A lone tryptophan lies on one strand of the binding site, in the company of tyrosines, phenylalanines and acidic side chains. The site belongs to a nuclear transport factor 2 family protein from Bacteroidota, here the target of a 70-residue minibinder. All structures are modelled, and the effects on binding are estimates drawn from them, with no experimental test.

Target sequence: MKNLTVALFLLACRLSFAQTTTTDTLAVHSIEGIVNQGFEMLSNINGDISNLDRMRELYLPDARFTILYHPNDSFPVAYESVSLNEFFEYMKEEHEYYEKGFVQYEIGKVINEYNGIANVFQSFYAKDSDNEEARGISSYQLIYFDDRWWISDVLWTANTNGVKIPEKYLTNQKDNATKPTR

Starting binder sequence: MKEKIKKRVLKKIEKKYGNPIALYDKVEKLSKPSPIFKFVVLYDKEGKPKLIALTHKELEVLLEIIKEKK

Predicted complex (target, then binder):
Amino acid sequence: MKNLTVALFLLACRLSFAQTTTTDTLAVHSIEGIVNQGFEMLSNINGDISNLDRMRELYLPDARFTILYHPNDSFPVAYESVSLNEFFEYMKEEHEYYEKGFVQYEIGKVINEYNGIANVFQSFYAKDSDNEEARGISSYQLIYFDDRWWISDVLWTANTNGVKIPEKYLTNQKDNATKPTR
Amino acid sequence: MKEKIKKRVLKKIEKKYGNPIALYDKVEKLSKPSPIFKFVVLYDKEGKPKLIALTHKELEVLLEIIKEKK
């Protein structure tokens, strides 16, 4: 009875996963969906880069990807900005780094939306294989066009200079509609 | 792939600083997790630090270039 019960449970779990639809592999019909899918692409590349070309469809063709870097008190602030083509070319080259033990996860997300435009501040935690850790903010600009959301720009920085992430970005605020309006 | 990345790294350094990589004595990696980019410090012959963004693969190639010069 115990082993049969476990076998039936595992089969039911597998059938439940098999019933998950894949009709729309792009999560472009919600702000949270498109941002989550872009973030998961960076977090979960396990040597399968076949989806990267499809994932570039989350972004406008002219999208820019920009990192602002605060190395420490000894070095000036720096930045690097790249095109969509450059970003995805680099992603294909970088899958080995992700496989070595890079992980990142979202801490919280604040979404602001008005009449087909949106921005998102997504706080994140990251750790790599040499046990260095970072926390930071990814900033997304989005438009609603052609019956879907598009990411127009991504900007990110980490708190490497000791500037704490404000508490308001450490919680999910998709529920901003429940906050009192001033 | 390795030769393509090597050419790209050398071009990136030359474009940003105008100096061939042979003028730099050492590389210091600023170790912080980041998707795609790391920032590294190149030191010129005068010991002046220069900050450049490289992918993790580009950094690997750069370190090999520096090692081969020694």

The starting binder meets the target through two helices, three strands and their connecting loops, including a central loop at positions 32 to 37. Each variant is made from the template, meaning the best design so far, and is judged against it.

## Variant 1: positions 30, 32 and 43

The binder is altered by p.Leu30Met + p.Lys32Leu + p.Tyr43Ile, and its predicted grip stays about the same. On the first strand, Met30 rests against target Phe75 instead of Tyr69. Loop position 32 trades a salt bridge with target Glu132 and contact with Thr160 for packing against Tyr69, while position 43 loses a marginal touch on target Phe75. Gains and losses may cancel, and the template is unchanged.

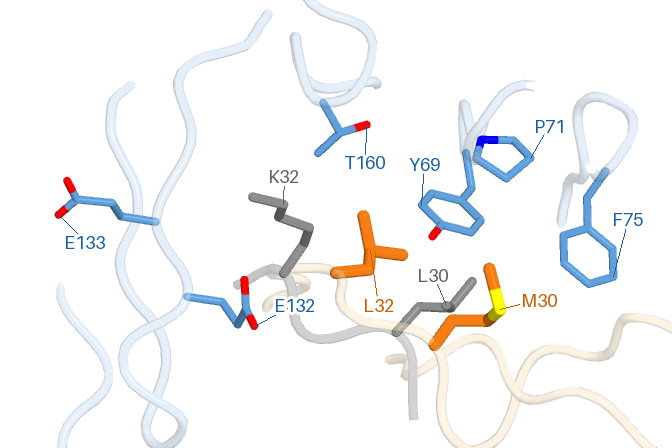
Mutations p.Lys32Leu + p.Leu30Met near target Tyr69, Phe75 and Glu132, with old side chains gray, new ones orange and target residues blue. Dashes in these pictures mark polar contacts in a single prediction; a bond that most other predictions lack is treated as absent in the text.

## Variant 2: positions 31 and 32

The computed effect of p.Ser31Gly + p.Lys32Ser on binding is an improvement. Ser31, ending the first strand, has no stable partner on the target, whereas Gly31 hydrogen-bonds through its backbone to target Tyr69. Ser32 also settles against that tyrosine, giving up the lysine's salt bridge. Glycine's flexibility may let the backbone approach the ring, although neither mutation is tested alone. Both enter the template.

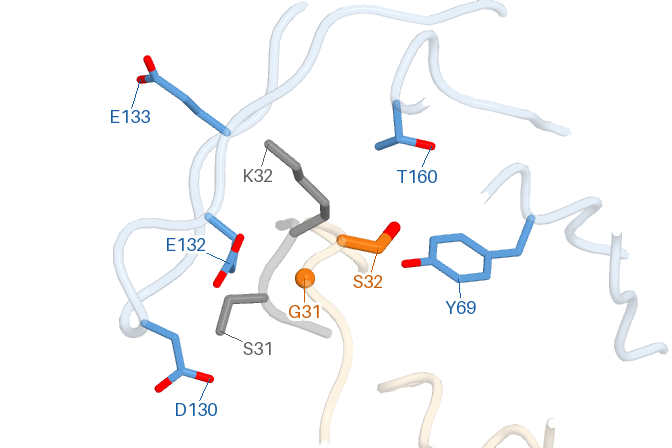
Mutations p.Lys32Ser + p.Ser31Gly near target Tyr69, Glu132 and Thr160.

## Variant 3: positions 8, 30 and 51

Predicted affinity for p.Arg8Leu + p.Leu30Tyr + p.Leu51Phe shows a steep decline. In the template, Arg8 on the first helix pairs with target Glu93 and leans on Tyr90, while both strand leucines contact target Tyr69 and Phe75. Leucine cannot form a salt bridge, and larger rings might crowd the strands, but the variant cannot be placed reliably on the target, so its contacts are unknown.

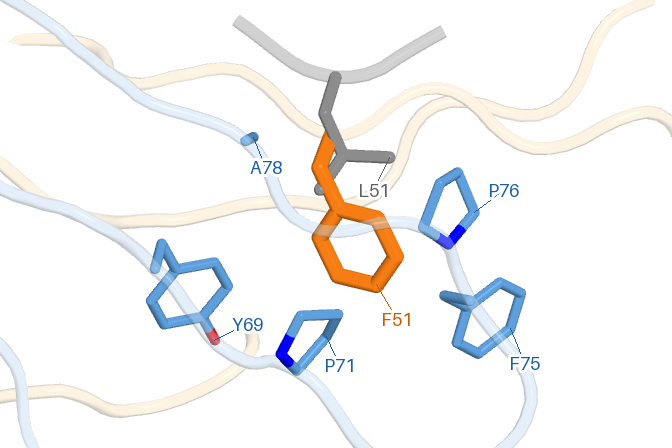
Mutation p.Leu51Phe with target Tyr69, Phe75, Pro76 and Ala78.

## Variant 4: positions 8 and 57

The p.Arg8Trp + p.Lys57Glu variant is expected to bind far less tightly than the template. Trp8 loses the salt bridge to target Glu93 and only grazes Tyr90. On the second helix, Glu57 gives up the lysine's hydrogen bonds to target Glu93 and Glu94 and brings a negative charge close to the latter. Removing two positive charges opposite this acidic helix is a plausible cause.

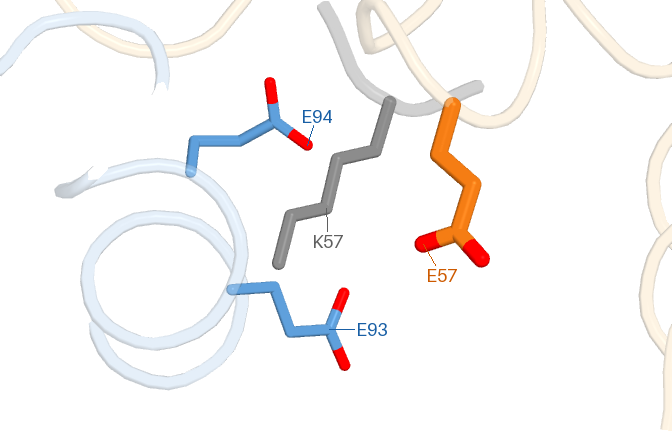
Mutation p.Lys57Glu beside target Glu93 and Glu94.

## Variant 5: positions 33, 39 and 53

Modelled binding by the p.Pro33Val + p.Phe39Arg + p.Ala53Pro variant trails that of the template. Val33 touches target Ala158 in place of the proline's broad patch around Ala126 and Ala134. On the second strand, Arg39 reaches the backbone of target His70 but abandons Ile67, Ala78 and Tyr79. Pro53 adds contact with target Tyr69, yet binder Leu30 and Gly31 lose theirs. Lost nonpolar packing may outweigh the gains.

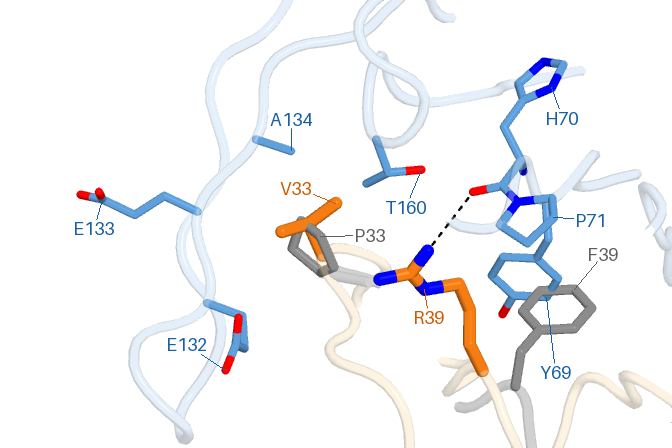
Mutations p.Pro33Val + p.Phe39Arg near target Tyr69, His70, Ala134 and Thr160.

## Variant 6: positions 30, 32 and 38

Altering the binder by p.Leu30Phe + p.Ser32Asp + p.Lys38Phe loosens its predicted grip. Phe30 extends to target Pro71 and Asn72, and Asp32 hydrogen-bonds to target Thr160. Phe38 on the second strand still touches target Tyr97, but lacks the lysine's hydrogen bond to it and its salt bridges with Asp128 and Asp130. A more negative binder probably suits this acidic region poorly.

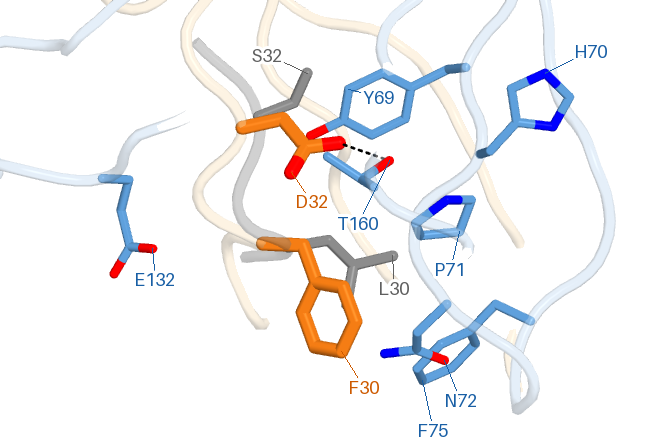
Mutations p.Ser32Asp + p.Leu30Phe near target Tyr69, Pro71, Phe75 and Thr160.

## Variant 7: position 36

The effect of p.Ile36Thr on computed binding is a reduction. In the central loop, Ile36 nestles against target Phe87, Tyr90 and Met91, with its backbone hydrogen-bonded to Tyr98. Threonine retains only the Phe87 and Met91 contacts. Being smaller and more polar, it appears to fill this hydrophobic patch less well.

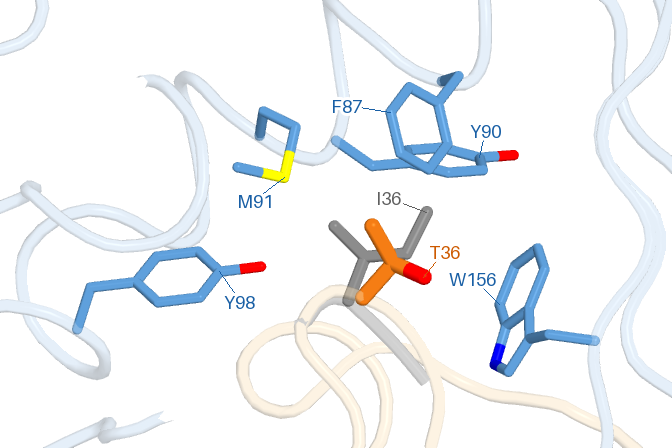
Mutation p.Ile36Thr among target Phe87, Tyr90, Met91 and Tyr98.

## Variant 8: position 34

Predicted affinity for p.Ser34Gln shows an improvement over the template. Ser34 offers only a backbone hydrogen bond to target Tyr98. Glutamine lies against target Ala126, Asp128 and Ala134, hydrogen-bonds to Asp128 and the Glu132 backbone, and bonds through its own backbone to Trp156. Binder Pro33 shifts onto target Ile67 and Tyr69. The longer amide side chain seems to reach partners that serine cannot, and the mutation is carried forward.

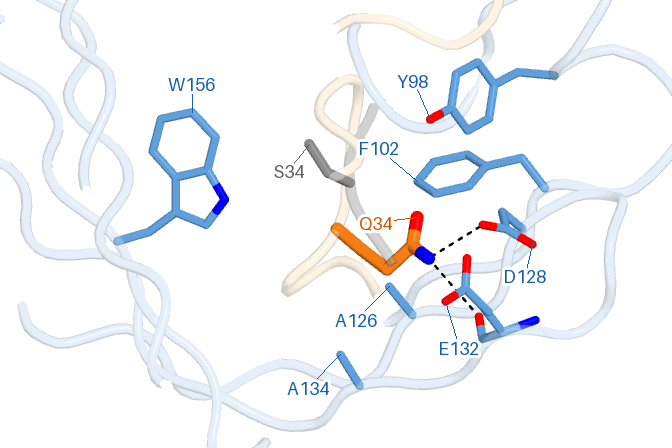
Mutation p.Ser34Gln among target Ala126, Asp128, Glu132 and Trp156.

## Variant 9: positions 41 and 56

The p.Val41Ala + p.His56Ser variant is expected to bind about as tightly as the template. Ala41 on the second strand still meets target Phe75. On the second helix, Ser56 preserves the contact with target Tyr97 and the backbone bond to Glu94, adding another hydrogen bond to that glutamate. The smaller residues apparently suffice, but the template stays as it is.

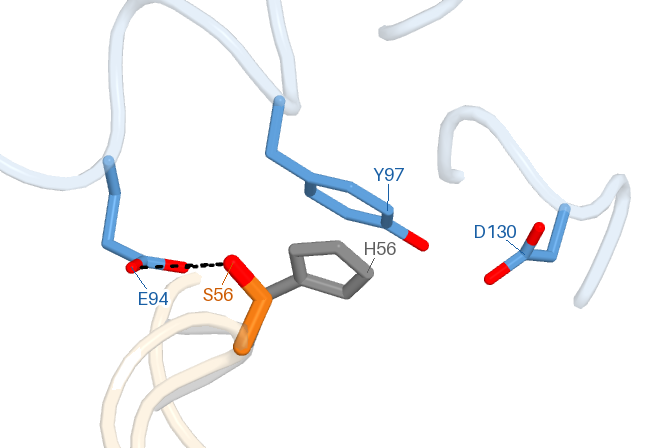
Mutation p.His56Ser near target Glu94, Tyr97 and Asp130.

## Variant 10: positions 26, 41 and 55

Modelled binding by the p.Lys26Asn + p.Val41Ala + p.Thr55Ser variant surpasses that of the template. Local contacts hardly explain this: position 26 has no lasting target contact in either form, Ala41 stays on target Phe75, and loop residue Ser55 engages target Tyr90 and Glu94 as threonine does. Elsewhere, binder Leu51 gains target Pro76 and binder Glu58 packs against target Tyr90, suggesting a subtle repositioning. All three mutations join the template.

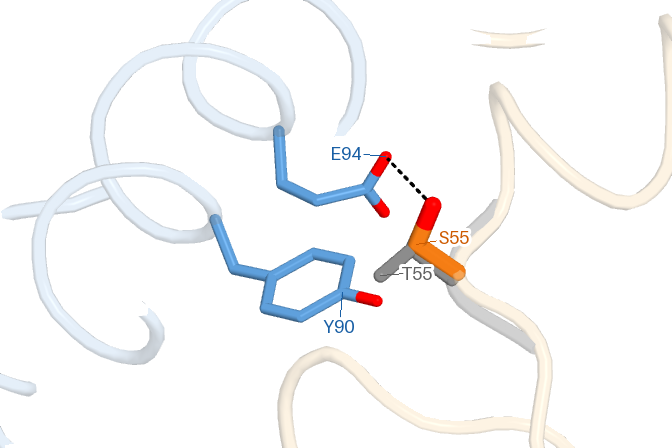
Mutation p.Thr55Ser beside target Tyr90 and Glu94.

## Variant 11: position 5

The binder is altered by p.Ile5Asp, and its predicted grip is greatly loosened. Ile5 merely brushes target Glu93, so losing that contact seems too small a cause. Aspartate may unsettle the first helix or be repelled by the acidic surface opposite. Consistent with a wider disturbance, binder Arg8 leaves target Tyr90, and binder Pro33 leaves target Ile67 and Tyr69.

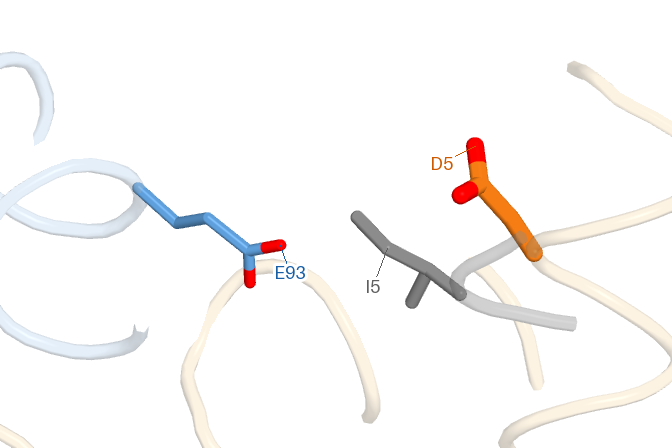
Mutation p.Ile5Asp with target Glu93.

## Variant 12: positions 5, 35 and 57

The computed effect of p.Ile5Thr + p.Pro35Gly + p.Lys57Arg on binding is a large reduction. Pro35 sits among target Leu42, Tyr98 and Phe102, whereas glycine scarcely reaches the two rings and probably slackens the loop. Arg57 keeps the positive charge but loses the salt bridge to target Glu96, and Thr5 has no persistent target contact. Any of the three could contribute.

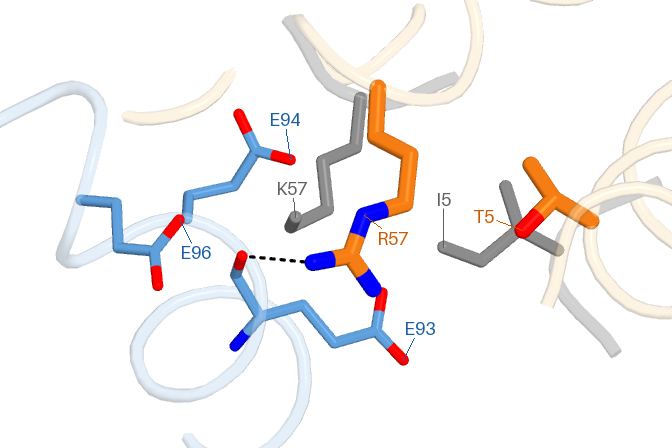
Mutations p.Lys57Arg + p.Ile5Thr with target Glu93, Glu94 and Glu96.

## Variant 13: positions 8, 30 and 43

Predicted affinity for p.Arg8Lys + p.Leu30Phe + p.Tyr43Trp declines sharply from that of the template. Lys8 stays against target Tyr90 but misses the salt bridge to Glu93. On the strands, Phe30 adds target Pro71 and Trp43 engages target Phe75, while binder Lys16 loses its bond to the backbone of target Tyr79 and binder Pro33 slips off target Ile67 and Tyr69. The added bulk may displace more useful contacts.

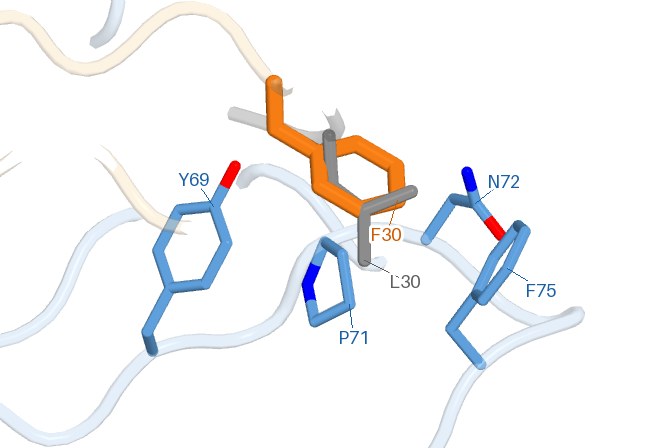
Mutation p.Leu30Phe near target Tyr69, Pro71 and Phe75.

## Variant 14: positions 36 and 37

The p.Ile36Val + p.Phe37Ile variant is expected to bind much less tightly than the template. Val36 retains all of the isoleucine's partners. Ile37, however, loses the ring's packing against target Ile67 and Tyr90 and only skims Tyr98. The contacts point toward position 37 as the cause, although the paired mutations cannot establish this.

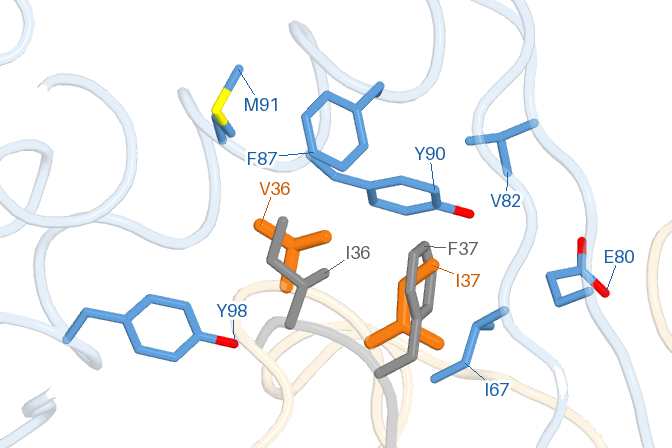
Mutations p.Ile36Val + p.Phe37Ile among target Ile67, Phe87, Tyr90 and Tyr98.

## Variant 15: positions 33 and 57

Modelled binding by the p.Pro33Asn + p.Lys57Arg variant falls short of the template's. Asn33 touches target Ala134 instead of Ile67, Tyr69 and Thr157, and its neighbour Gln34 loses the hydrogen bond to target Asp128. Arg57 again fails to pair with target Glu96. Proline's rigid ring may help to position the glutamine, though the two mutations' effects are not separated.

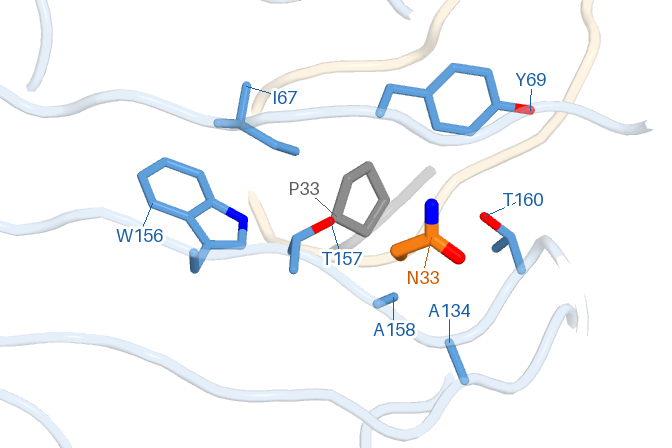
Mutation p.Pro33Asn near target Ile67, Tyr69, Ala134 and Thr157.

## Variant 16: positions 32, 34 and 55

Altering the binder by p.Ser32Lys + p.Gln34Ala + p.Ser55Thr severely weakens its predicted grip. Ala34 loses the glutamine's whole hydrogen-bond network and makes only glancing contact with target Ile67 and Tyr98. The two reversions also shed hydrogen bonds, from the backbone at position 32 to target Glu132 and from position 55 to target Glu94. These combined polar losses offer a likely explanation.

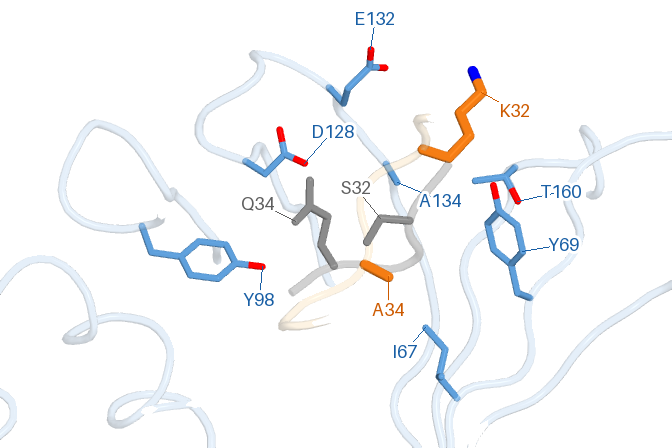
Mutations p.Gln34Ala + p.Ser32Lys near target Tyr69, Asp128, Glu132 and Thr160.

## Variant 17: positions 33, 53 and 57

The effect of p.Pro33Leu + p.Ala53Arg + p.Lys57Glu on computed binding is a large reduction. Leu33 moves from target Ile67 and Tyr69 toward Glu132 and Ala134. Arg53 on the third strand gains a salt bridge with target Glu94, but Glu57 disengages from the same acidic helix, presumably through repulsion. Binder Lys12 and Lys16 also lose their hydrogen bonds to the target.

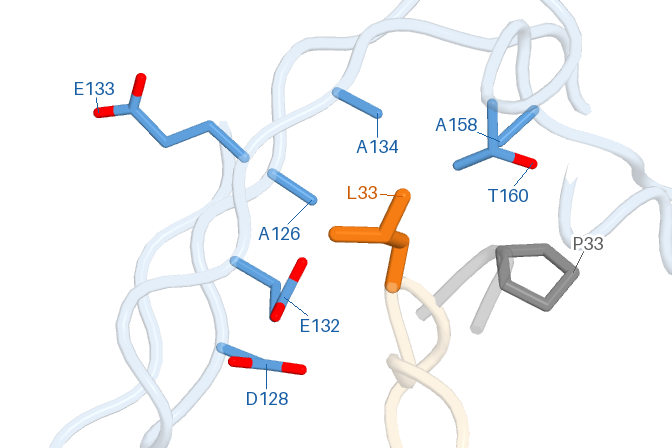
Mutation p.Pro33Leu near target Glu132, Glu133, Ala134 and Thr160.

## Variant 18: position 34

Predicted affinity for p.Gln34Lys shows a decline from the template. Lysine finds different partners, lying along target Phe124 and Trp156 and hydrogen-bonding to Gln104 and Ser138. It forms no salt bridge with target Asp128 and forfeits the glutamine's hydrogen bonds. Length alone thus seems insufficient, and the neutral amide appears the better fit.

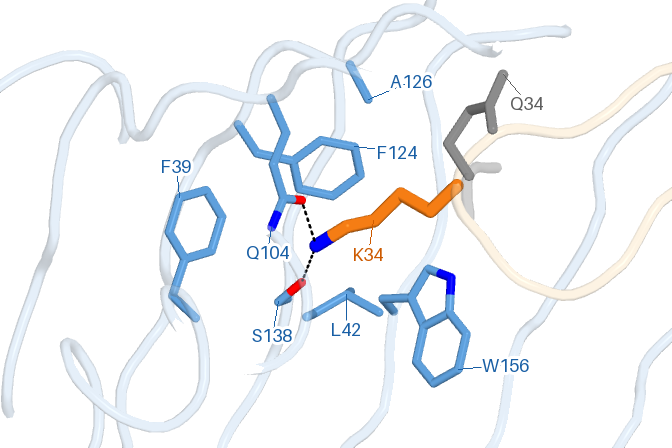
Mutation p.Gln34Lys among target Gln104, Phe124, Ser138 and Trp156.

## The resulting binder and the target's preferences

The best design is variant 10, which is predicted to bind far better than the starting binder and differs from it by p.Lys26Asn + p.Ser31Gly + p.Lys32Ser + p.Ser34Gln + p.Val41Ala + p.Thr55Ser.

Final binder sequence: MKEKIKKRVLKKIEKKYGNPIALYDNVEKLGSPQPIFKFVALYDKEGKPKLIALSHKELEVLLEIIKEKK

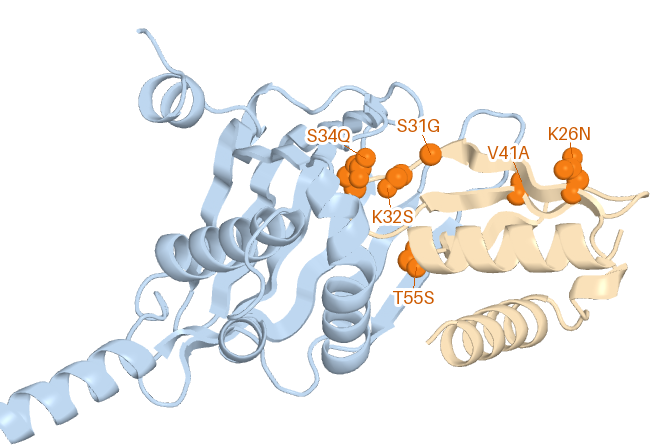
The whole final complex, with the target pale blue, the binder pale orange and side chains that differ from the start as orange spheres.

The predictions favor a central loop that combines polar and hydrophobic contacts. Single mutations give the clearest evidence: glutamine is preferred to serine or lysine at binder position 34, where it links target Asp128, Glu132 and Trp156, and isoleucine is preferred to threonine at 36, against target Phe87, Tyr90 and Met91. Combined mutations support, less directly, small residues at binder positions 31 and 32, prolines at 33 and 35, and phenylalanines at 37 and 39 against target Ile67.

Around this core, the models favor positive side chains facing the target's acids, with binder Arg8, Lys38 and Lys57 paired to target Glu93, Glu132 and Glu96 respectively. They also favor leucines at binder positions 30 and 51 against target Tyr69 and Phe75, and a small hydroxyl residue at 55 beside target Glu94, while binder positions 41 and 56 tolerate smaller residues. They argue against aspartate at binder position 5 and, on the evidence of combined mutations only, against glutamate at 57, aromatic rings at 30, and treating lysine and arginine as interchangeable at 8 or 57.